Side chain changes in a minibinder against bacterial ribonuclease H

The target is bacterial ribonuclease H: MTGVVEIFTDGACSGNPGPGGWGALLRCGAHEREIAGGEAVTTNNRMELLAAIKALEVLKRRSVVRLYTDSQYVQRGVEEWMAGWKAKGWPKRIKNQDLWLRLDALTAQHDVRFLWVRGHAGHPENERADALARSAIGG

The starting design is a 63-residue minibinder: ENVYSKFTKEEFEEQYELAKEWKKDNGITGKMTRSEVKDALEYYGFAPQSDKVIDRLLKRINQ

Computed backbone of the complex, before any changes:
Amino acid sequence: MTGVVEIFTDGACSGNPGPGGWGALLRCGAHEREIAGGEAVTTNNRMELLAAIKALEVLKRRSVVRLYTDSQYVQRGVEEWMAGWKAKGWPKRIKNQDLWLRLDALTAQHDVRFLWVRGHAGHPENERADALARSAIGG
Amino acid sequence: ENVYSKFTKEEFEEQYELAKEWKKDNGITGKMTRSEVKDALEYYGFAPQSDKVIDRLLKRINQ
Repeated sequence: MTGVVEIFTDGACSGNPGPGGWGALLRCGAHEREIAGGEAVTTNNRMELLAAIKALEVLKRRSVVRLYTDSQYVQRGVEEWMAGWKAKGWPKRIKNQDLWLRLDALTAQHDVRFLWVRGHAGHPENERADALARSAIGG
Repeated sequence: ENVYSKFTKEEFEEQYELAKEWKKDNGITGKMTRSEVKDALEYYGFAPQSDKVIDRLLKRINQ
């Protein structure tokens, strides 16, 4: 792989907690790949995190990645909170630590830039990821 | 209370206790604002809560 990998992610959940799905579109040059999955009982925040995790896990080698999400939770976790959580030894009361730890490890393996996009703003790639997520609700 | 009410009540109590801890950790000595309650819940990983839930938390925290 010789170019920047673009990843577009989304999560969806029918209730909180409830059935959920995640979706991602990966693009590098002319190559695209779509992935999706679901869970019977989960939360929207977990699906948003899992979309990013699953997409990064597809990459076979260290890559330069632009990862687009409409999740403020993911954005703020990566940009504002994670450094503090790590410095404190991962406070046990922070929800979704299992997924945050997986994401942290993956962002150490790749050169990842998270790019926040406003939801429902007509971004075609994120609309594709949203459709994948919704179609996978419940697993 | 039925099973669903019990789970909701338990989550509300958790949200209340964690919002109070967040308030202390961030040096807030006066009344919490709606925005601060939302920030606290998001920080701990709770899903966005309805205005009704936020109002109930505010009332209890600021009593």

Every structure and every effect on binding described here is a computational prediction, not a measurement.

Glu42Leu is predicted to strengthen binding to the target. In the starting design, Glu42 on the binder's second helix forms a salt bridge with the target's Arg76 and rests against its Trp81. Leucine gives up the salt bridge, keeps Trp81 and adds contacts with the target's Gln72 and Tyr73. Nearby, the backbone of binder Phe46 gains a hydrogen bond to target Asn45. A patch with two aromatic rings plausibly suits a nonpolar side chain better than a carboxylate, which is costly to remove from water. This mutant becomes the reference, the design on which further mutations are made and judged.

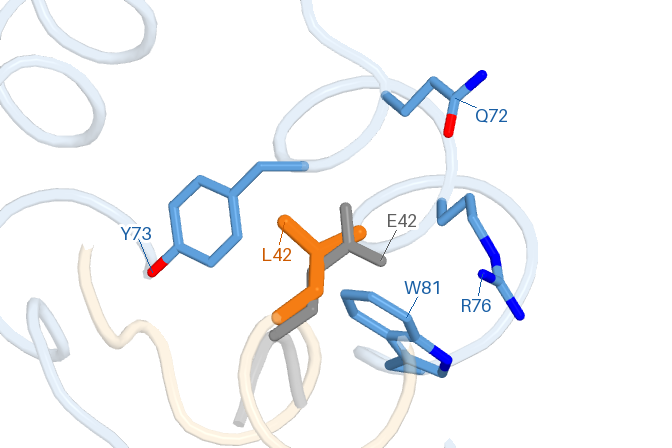
Glu42Leu, with the old side chain in gray, the new one in orange, and target residues Gln72, Tyr73, Arg76 and Trp81 in blue. In every panel, a dashed line is a polar contact in that particular model; a bond that most other predictions lack is treated as absent in the text.

For Tyr43Val, the computed call on binding is strongly unfavorable. Tyr43, next along the same helix, nestles against the target's Trp81, Trp85 and Ile94 and makes a hydrogen bond to Trp85. With valine, the binder cannot be placed reliably on the target. A short, branched side chain probably cannot span that surface, and it has no hydrogen-bonding group. The reference keeps Tyr43.

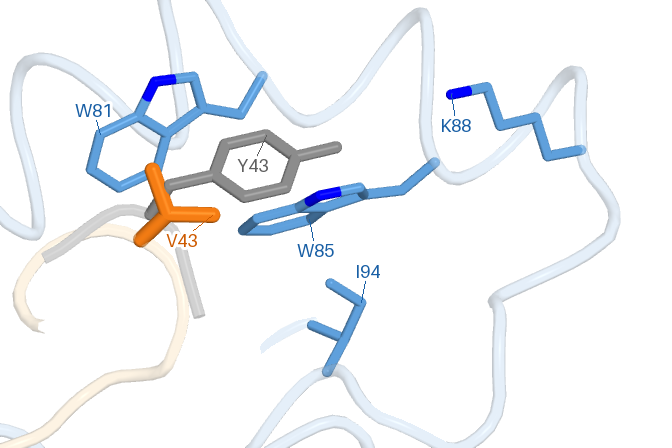
Tyr43Val, with target residues Trp81, Trp85, Lys88 and Ile94.

In models of the complex, the Tyr43His mutant binds much less favorably than the reference. Histidine still touches both target tryptophans and keeps a hydrogen bond to Trp85, but the contact with Ile94 disappears. A ring and a hydrogen bond are apparently not enough: tyrosine's longer reach and less polar face may matter too. The mutation is dropped.

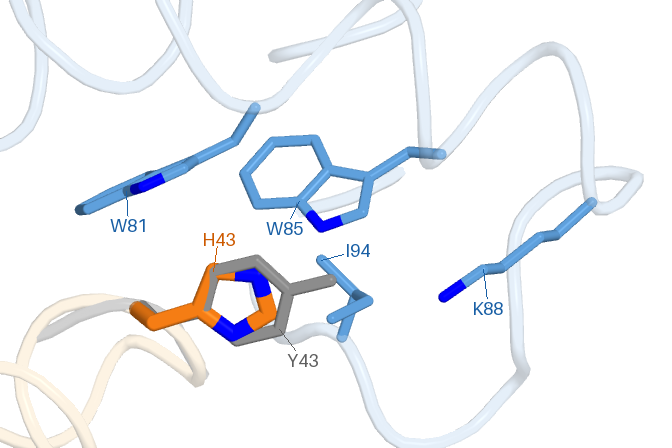
Tyr43His beside the target's Trp81, Trp85, Lys88 and Ile94.

Next is Gly45Gln with Phe46Ser, predicted to bind far more loosely than the reference. Both positions lie in the binder loop after the second helix. Their backbones form hydrogen bonds to the target's Asn45, and Phe46 also leans on its Lys95. The double mutant has no dependable bound arrangement. Crowding at position 45, loss of the ring at 46, or both could be responsible, and neither mutation is kept.

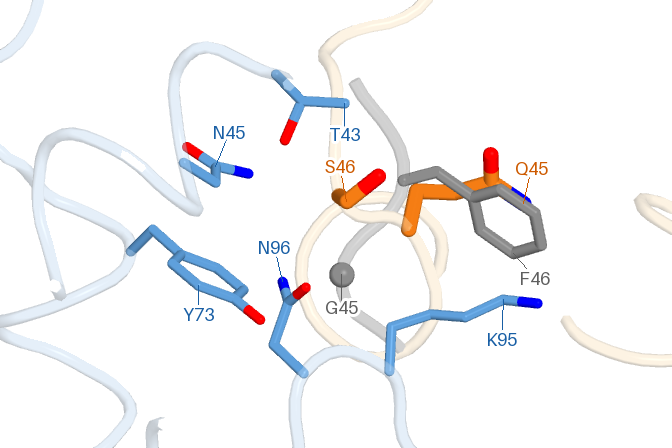
Gly45Gln and Phe46Ser, with target residues Thr43, Asn45, Tyr73, Lys95 and Asn96.

The binder with Phe7Pro is expected to bind the target more avidly than the reference. Position 7 sits in the loop before the first helix, and neither residue makes lasting contact with the target, so the contacts do not explain the gain. Proline restricts the backbone and might steady the loop, though that is conjecture. Pro7 joins Leu42 in the new reference.

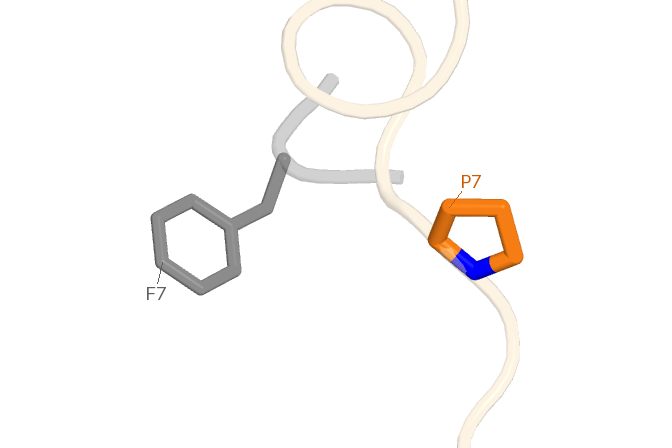
Phe7Pro, with the old binder laid onto the new pose and no target residue near enough to draw.

For predicted binding, Ser5Phe together with Gly45Ile is highly detrimental. In the reference, Ser5 in the binder's opening loop makes a hydrogen bond to the backbone of target Asn16, while Gly45 just grazes the target's Asn45, Tyr73, Lys95 and Asn96. The mutant yields no trustworthy complex. Both mutations put bulky hydrophobic groups where small residues stood, and either might disturb the fit. The reference is unchanged.

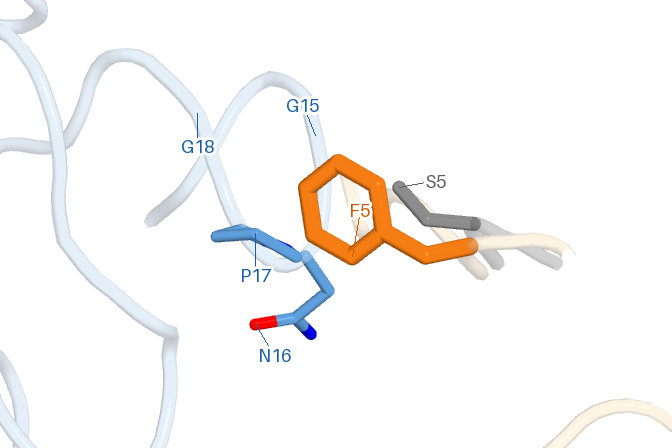
Ser5Phe, with the mutant laid onto the earlier design's pose near target residues Gly15, Asn16, Pro17 and Gly18.

Ser5Asp is predicted to leave binding essentially unchanged. Aspartate loses serine's hydrogen bond to the backbone of target Asn16 and finds no regular partner in its place. That suggests the bond contributes little, and that its loss alone would not account for the previous result. Ser5 stays.

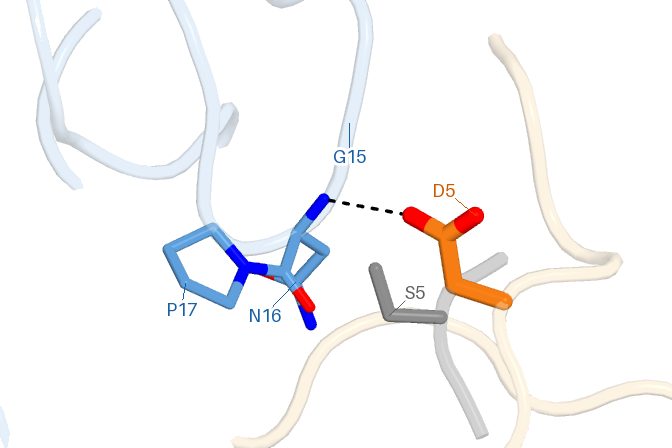
Ser5Asp near the target's Gly15, Asn16 and Pro17.

When Glu21Gln and Leu42Phe are evaluated together, the computed call is strongly unfavorable. Glu21, on the binder's first helix, has a salt bridge with target Arg93, whereas neutral glutamine holds no consistent contact. Leu42 touches the target's Tyr73 and Trp81 in the current reference, and phenylalanine extends this to Gln72 and Arg76. The backbone hydrogen bond from binder Phe46 to target Asn45 is also lost. The missing charge pair and the bulkier ring are both plausible causes, but this mutant cannot separate them. Both mutations are discarded.

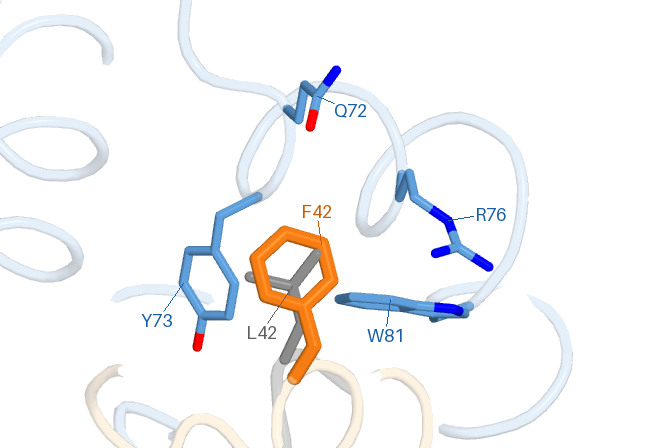
Leu42Phe among target residues Gln72, Tyr73, Arg76 and Trp81.

In the modelled complex, the Leu42Trp mutant binds much less favorably than the reference. Tryptophan keeps the target's Trp81 and reaches Gln72 and Arg76, but leaves Tyr73. In the binder's neighboring loop, Phe46 loses its backbone hydrogen bond to target Asn45, and Ala47 comes away from target Asn16. The large indole ring may be nudging the binder out of its seat. Leu42 remains.

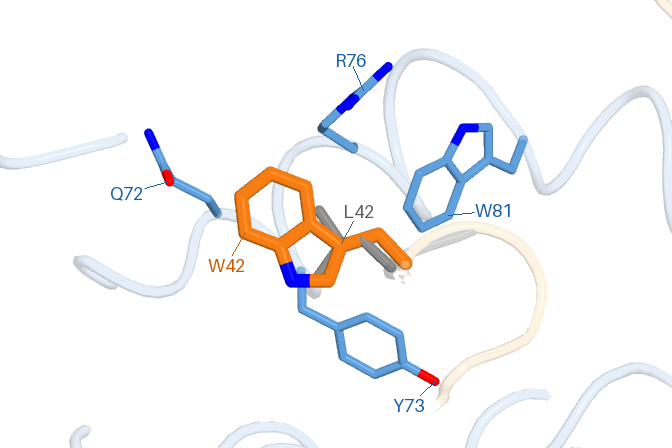
Leu42Trp, with the target's Gln72, Tyr73, Arg76 and Trp81.

Next is Leu42Tyr, predicted to bind far more loosely than the reference. Tyrosine retains leucine's contacts with target Tyr73 and Trp81 and adds Gln72, so the contacts alone give no reason for the drop. Still, every mutant with an aromatic ring here has fared badly, which suggests that a broad, rigid side chain fits poorly even when it touches more of the target. The reference again keeps leucine.

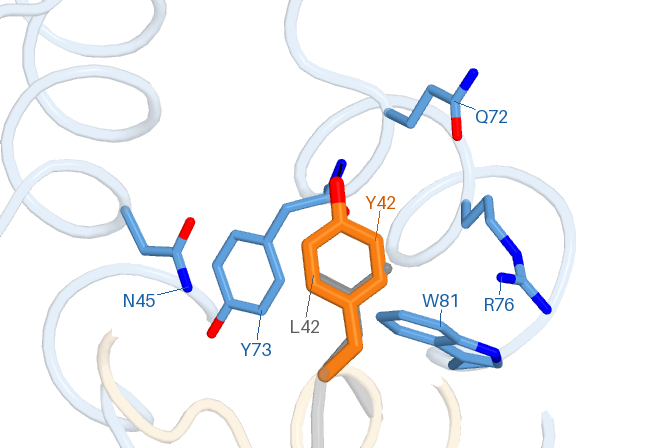
Leu42Tyr, with target residues Asn45, Gln72, Tyr73, Arg76 and Trp81.

The binder with Val3Asn is expected to bind about as avidly as the reference. Val3, in the opening loop, shares a backbone-to-backbone hydrogen bond with target Asn16. Asparagine instead bonds to the backbone of target Ser14. Trading one polar contact for another seems to be an even exchange, and the mutation is not carried forward.

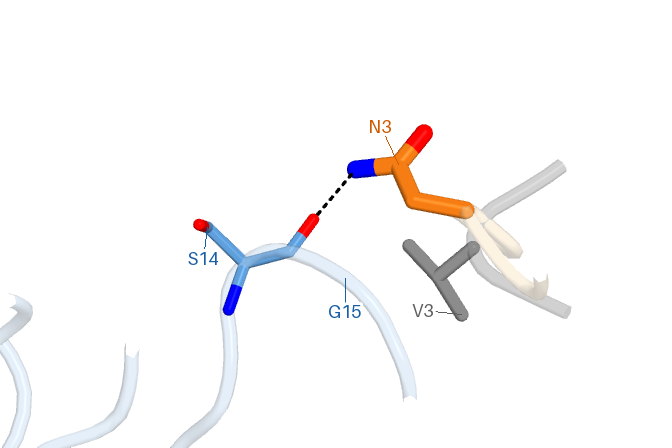
Val3Asn beside the target's Ser14 and Gly15.

For modelled binding, the pair Gly45Trp and Phe46Tyr is highly detrimental. Before the change, binder Gly45 lightly brushes the target, and Phe46 lies against target Lys95 with its backbone bonded to target Asn45. Afterward, the binder's position is too uncertain to read contacts from. Tyrosine adds only a hydroxyl, while tryptophan replaces the smallest residue with the largest, so position 45 is the likelier culprit, although neither mutation is tested alone. Both are set aside.

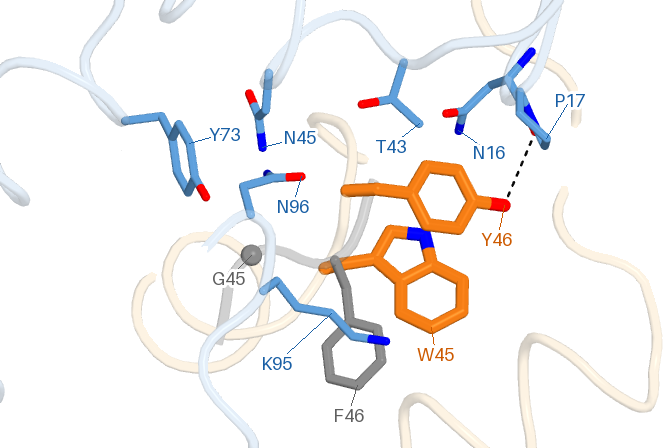
Gly45Trp and Phe46Tyr, with target residues Asn16, Pro17, Thr43, Asn45, Tyr73, Lys95 and Asn96.

Gly45Ala leaves predicted binding about where it was. The new methyl group settles against the target's Tyr73 and Lys95, which glycine only skimmed. Target Arg93 gains a salt bridge with binder Asp25 and a hydrogen bond with binder Tyr44. In return, Tyr44 loses its backbone bond with target Lys95, and binder Phe46 loses both its Lys95 contact and its bond to target Asn45. The gains and losses appear to cancel, so glycine is not essential, though even a methyl group reshuffles the surrounding contacts. The reference retains Gly45.

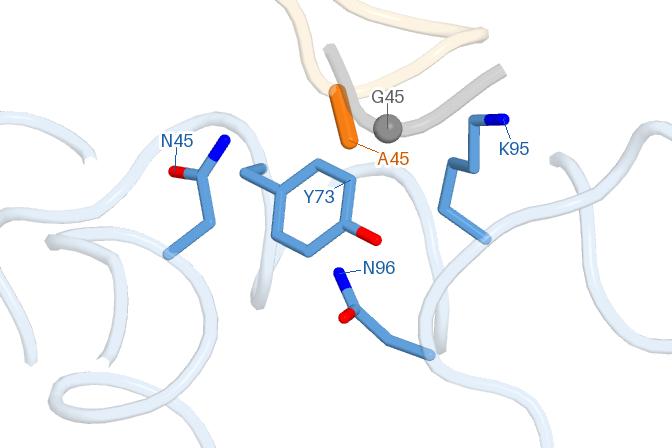
Gly45Ala among the target's Asn45, Tyr73, Lys95 and Asn96.

For Glu1Gln combined with Leu42Met, the computed call on binding is favorable. The binder's first residue has no persistent target contact in either form. Met42 keeps the target's Tyr73 and Trp81 and adds Gln72. Tyrosine touched those same residues and fared much worse, so any advantage of methionine may lie in a slender, flexible chain that molds to the surface. Removing a negative charge at position 1 could also contribute, and the credit cannot be divided. Both mutations enter the reference.

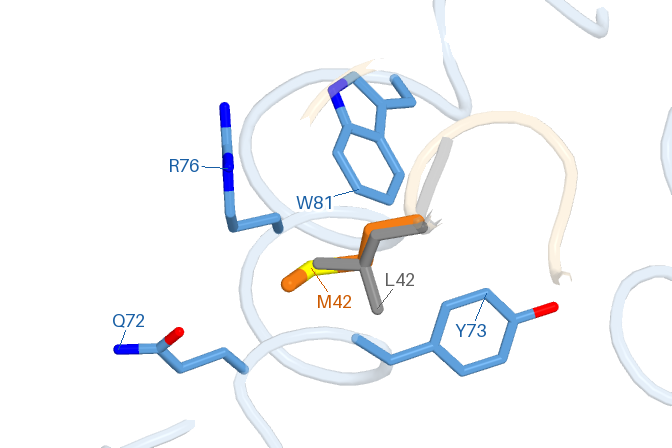
Leu42Met, with target residues Gln72, Tyr73, Arg76 and Trp81.

In models of the complex, the Tyr43Leu mutant binds far less favorably than the reference. Where tyrosine covers the target's Trp81, Trp85 and Ile94 and bonds to Trp85, leucine leaves the binder without a convincing placement. Taken with valine and histidine, this suggests that neither hydrophobicity alone nor a smaller polar ring can replace tyrosine's combination of reach, flat surface and hydroxyl. Tyr43 stays.

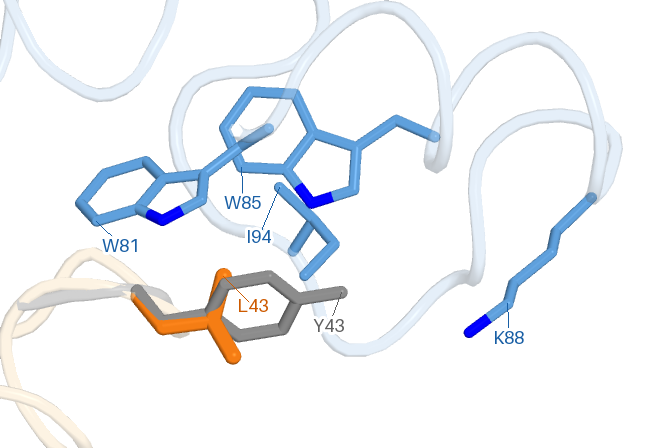
Tyr43Leu beside the target's Trp81, Trp85, Lys88 and Ile94.

Next is Leu18Ala, predicted to bind more tightly than the reference. This position on the binder's first helix touches target Arg93 both before and after, so the contacts do not explain the improvement. One possibility is that the smaller side chain gives the arginine more room beside its salt bridge partner, binder Glu21. Ala18 is kept.

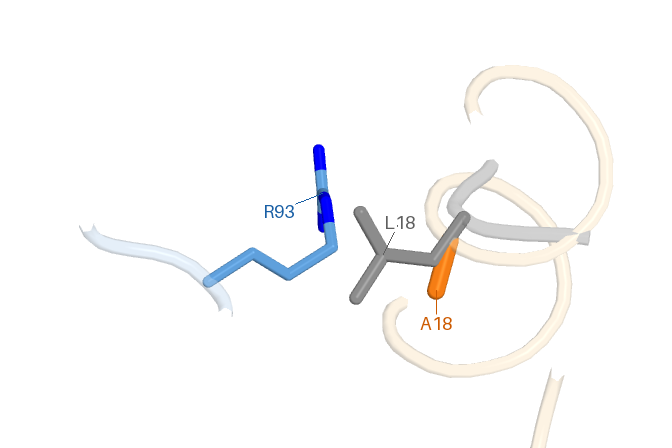
Leu18Ala next to target residue Arg93.

The best design overall carries Glu1Gln, Phe7Pro, Leu18Ala and Glu42Met relative to the start. It is predicted to bind far better than the starting design, and its interface is modelled with confidence.

Its sequence is: QNVYSKPTKEEFEEQYEAAKEWKKDNGITGKMTRSEVKDALMYYGFAPQSDKVIDRLLKRINQ

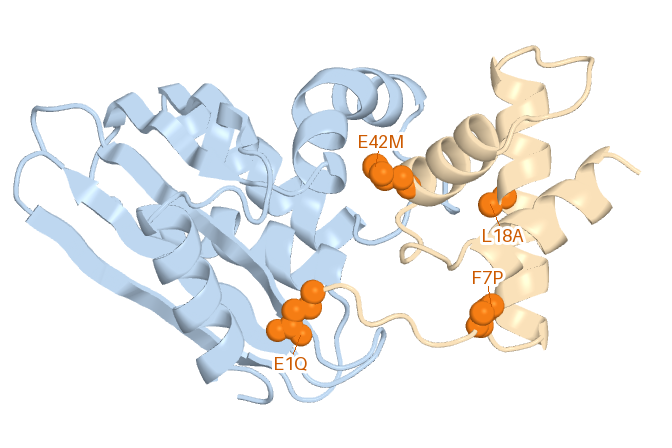
The whole final complex, with the target in pale blue, the binder in pale orange, and side chains that differ from the start as orange spheres.

Against this target, the predictions favor an interface built around the binder's second helix. Position 43 calls for tyrosine, lying against the target's Trp81, Trp85 and Ile94 with a hydrogen bond to Trp85; valine, leucine and histidine are each heavily disfavored. Position 42 does best with a nonpolar, nonaromatic side chain facing the target's Gln72, Tyr73 and Trp81. Leucine outranks glutamate despite the lost salt bridge, and methionine appears in the best design. Tryptophan and tyrosine are to be avoided there, and probably phenylalanine, which appears only in a double mutant.

Around that core, the best design meets the target's positive charges with acidic side chains: binder Glu14 with target Lys95, Glu21 with Arg93, and Asp39 with Arg76. Binder Tyr44 rests on the target's Arg93 and Ile94 and shares a backbone hydrogen bond with Lys95. None of these binder residues is mutated alone, so their individual worth is uncertain. At position 18, also facing target Arg93, alanine is favored over leucine.

In the loop after the second helix, the predictions favor glycine or alanine at position 45, with Phe46 against target Lys95 and Ala47 against target Asn16 in the best design. Every mutant with a larger residue at 45 fares much worse, though each also carries a second mutation. The binder's opening loop tolerates polar substitutions at positions 3 and 5, and proline is favored over phenylalanine at position 7, even without a lasting contact with the target.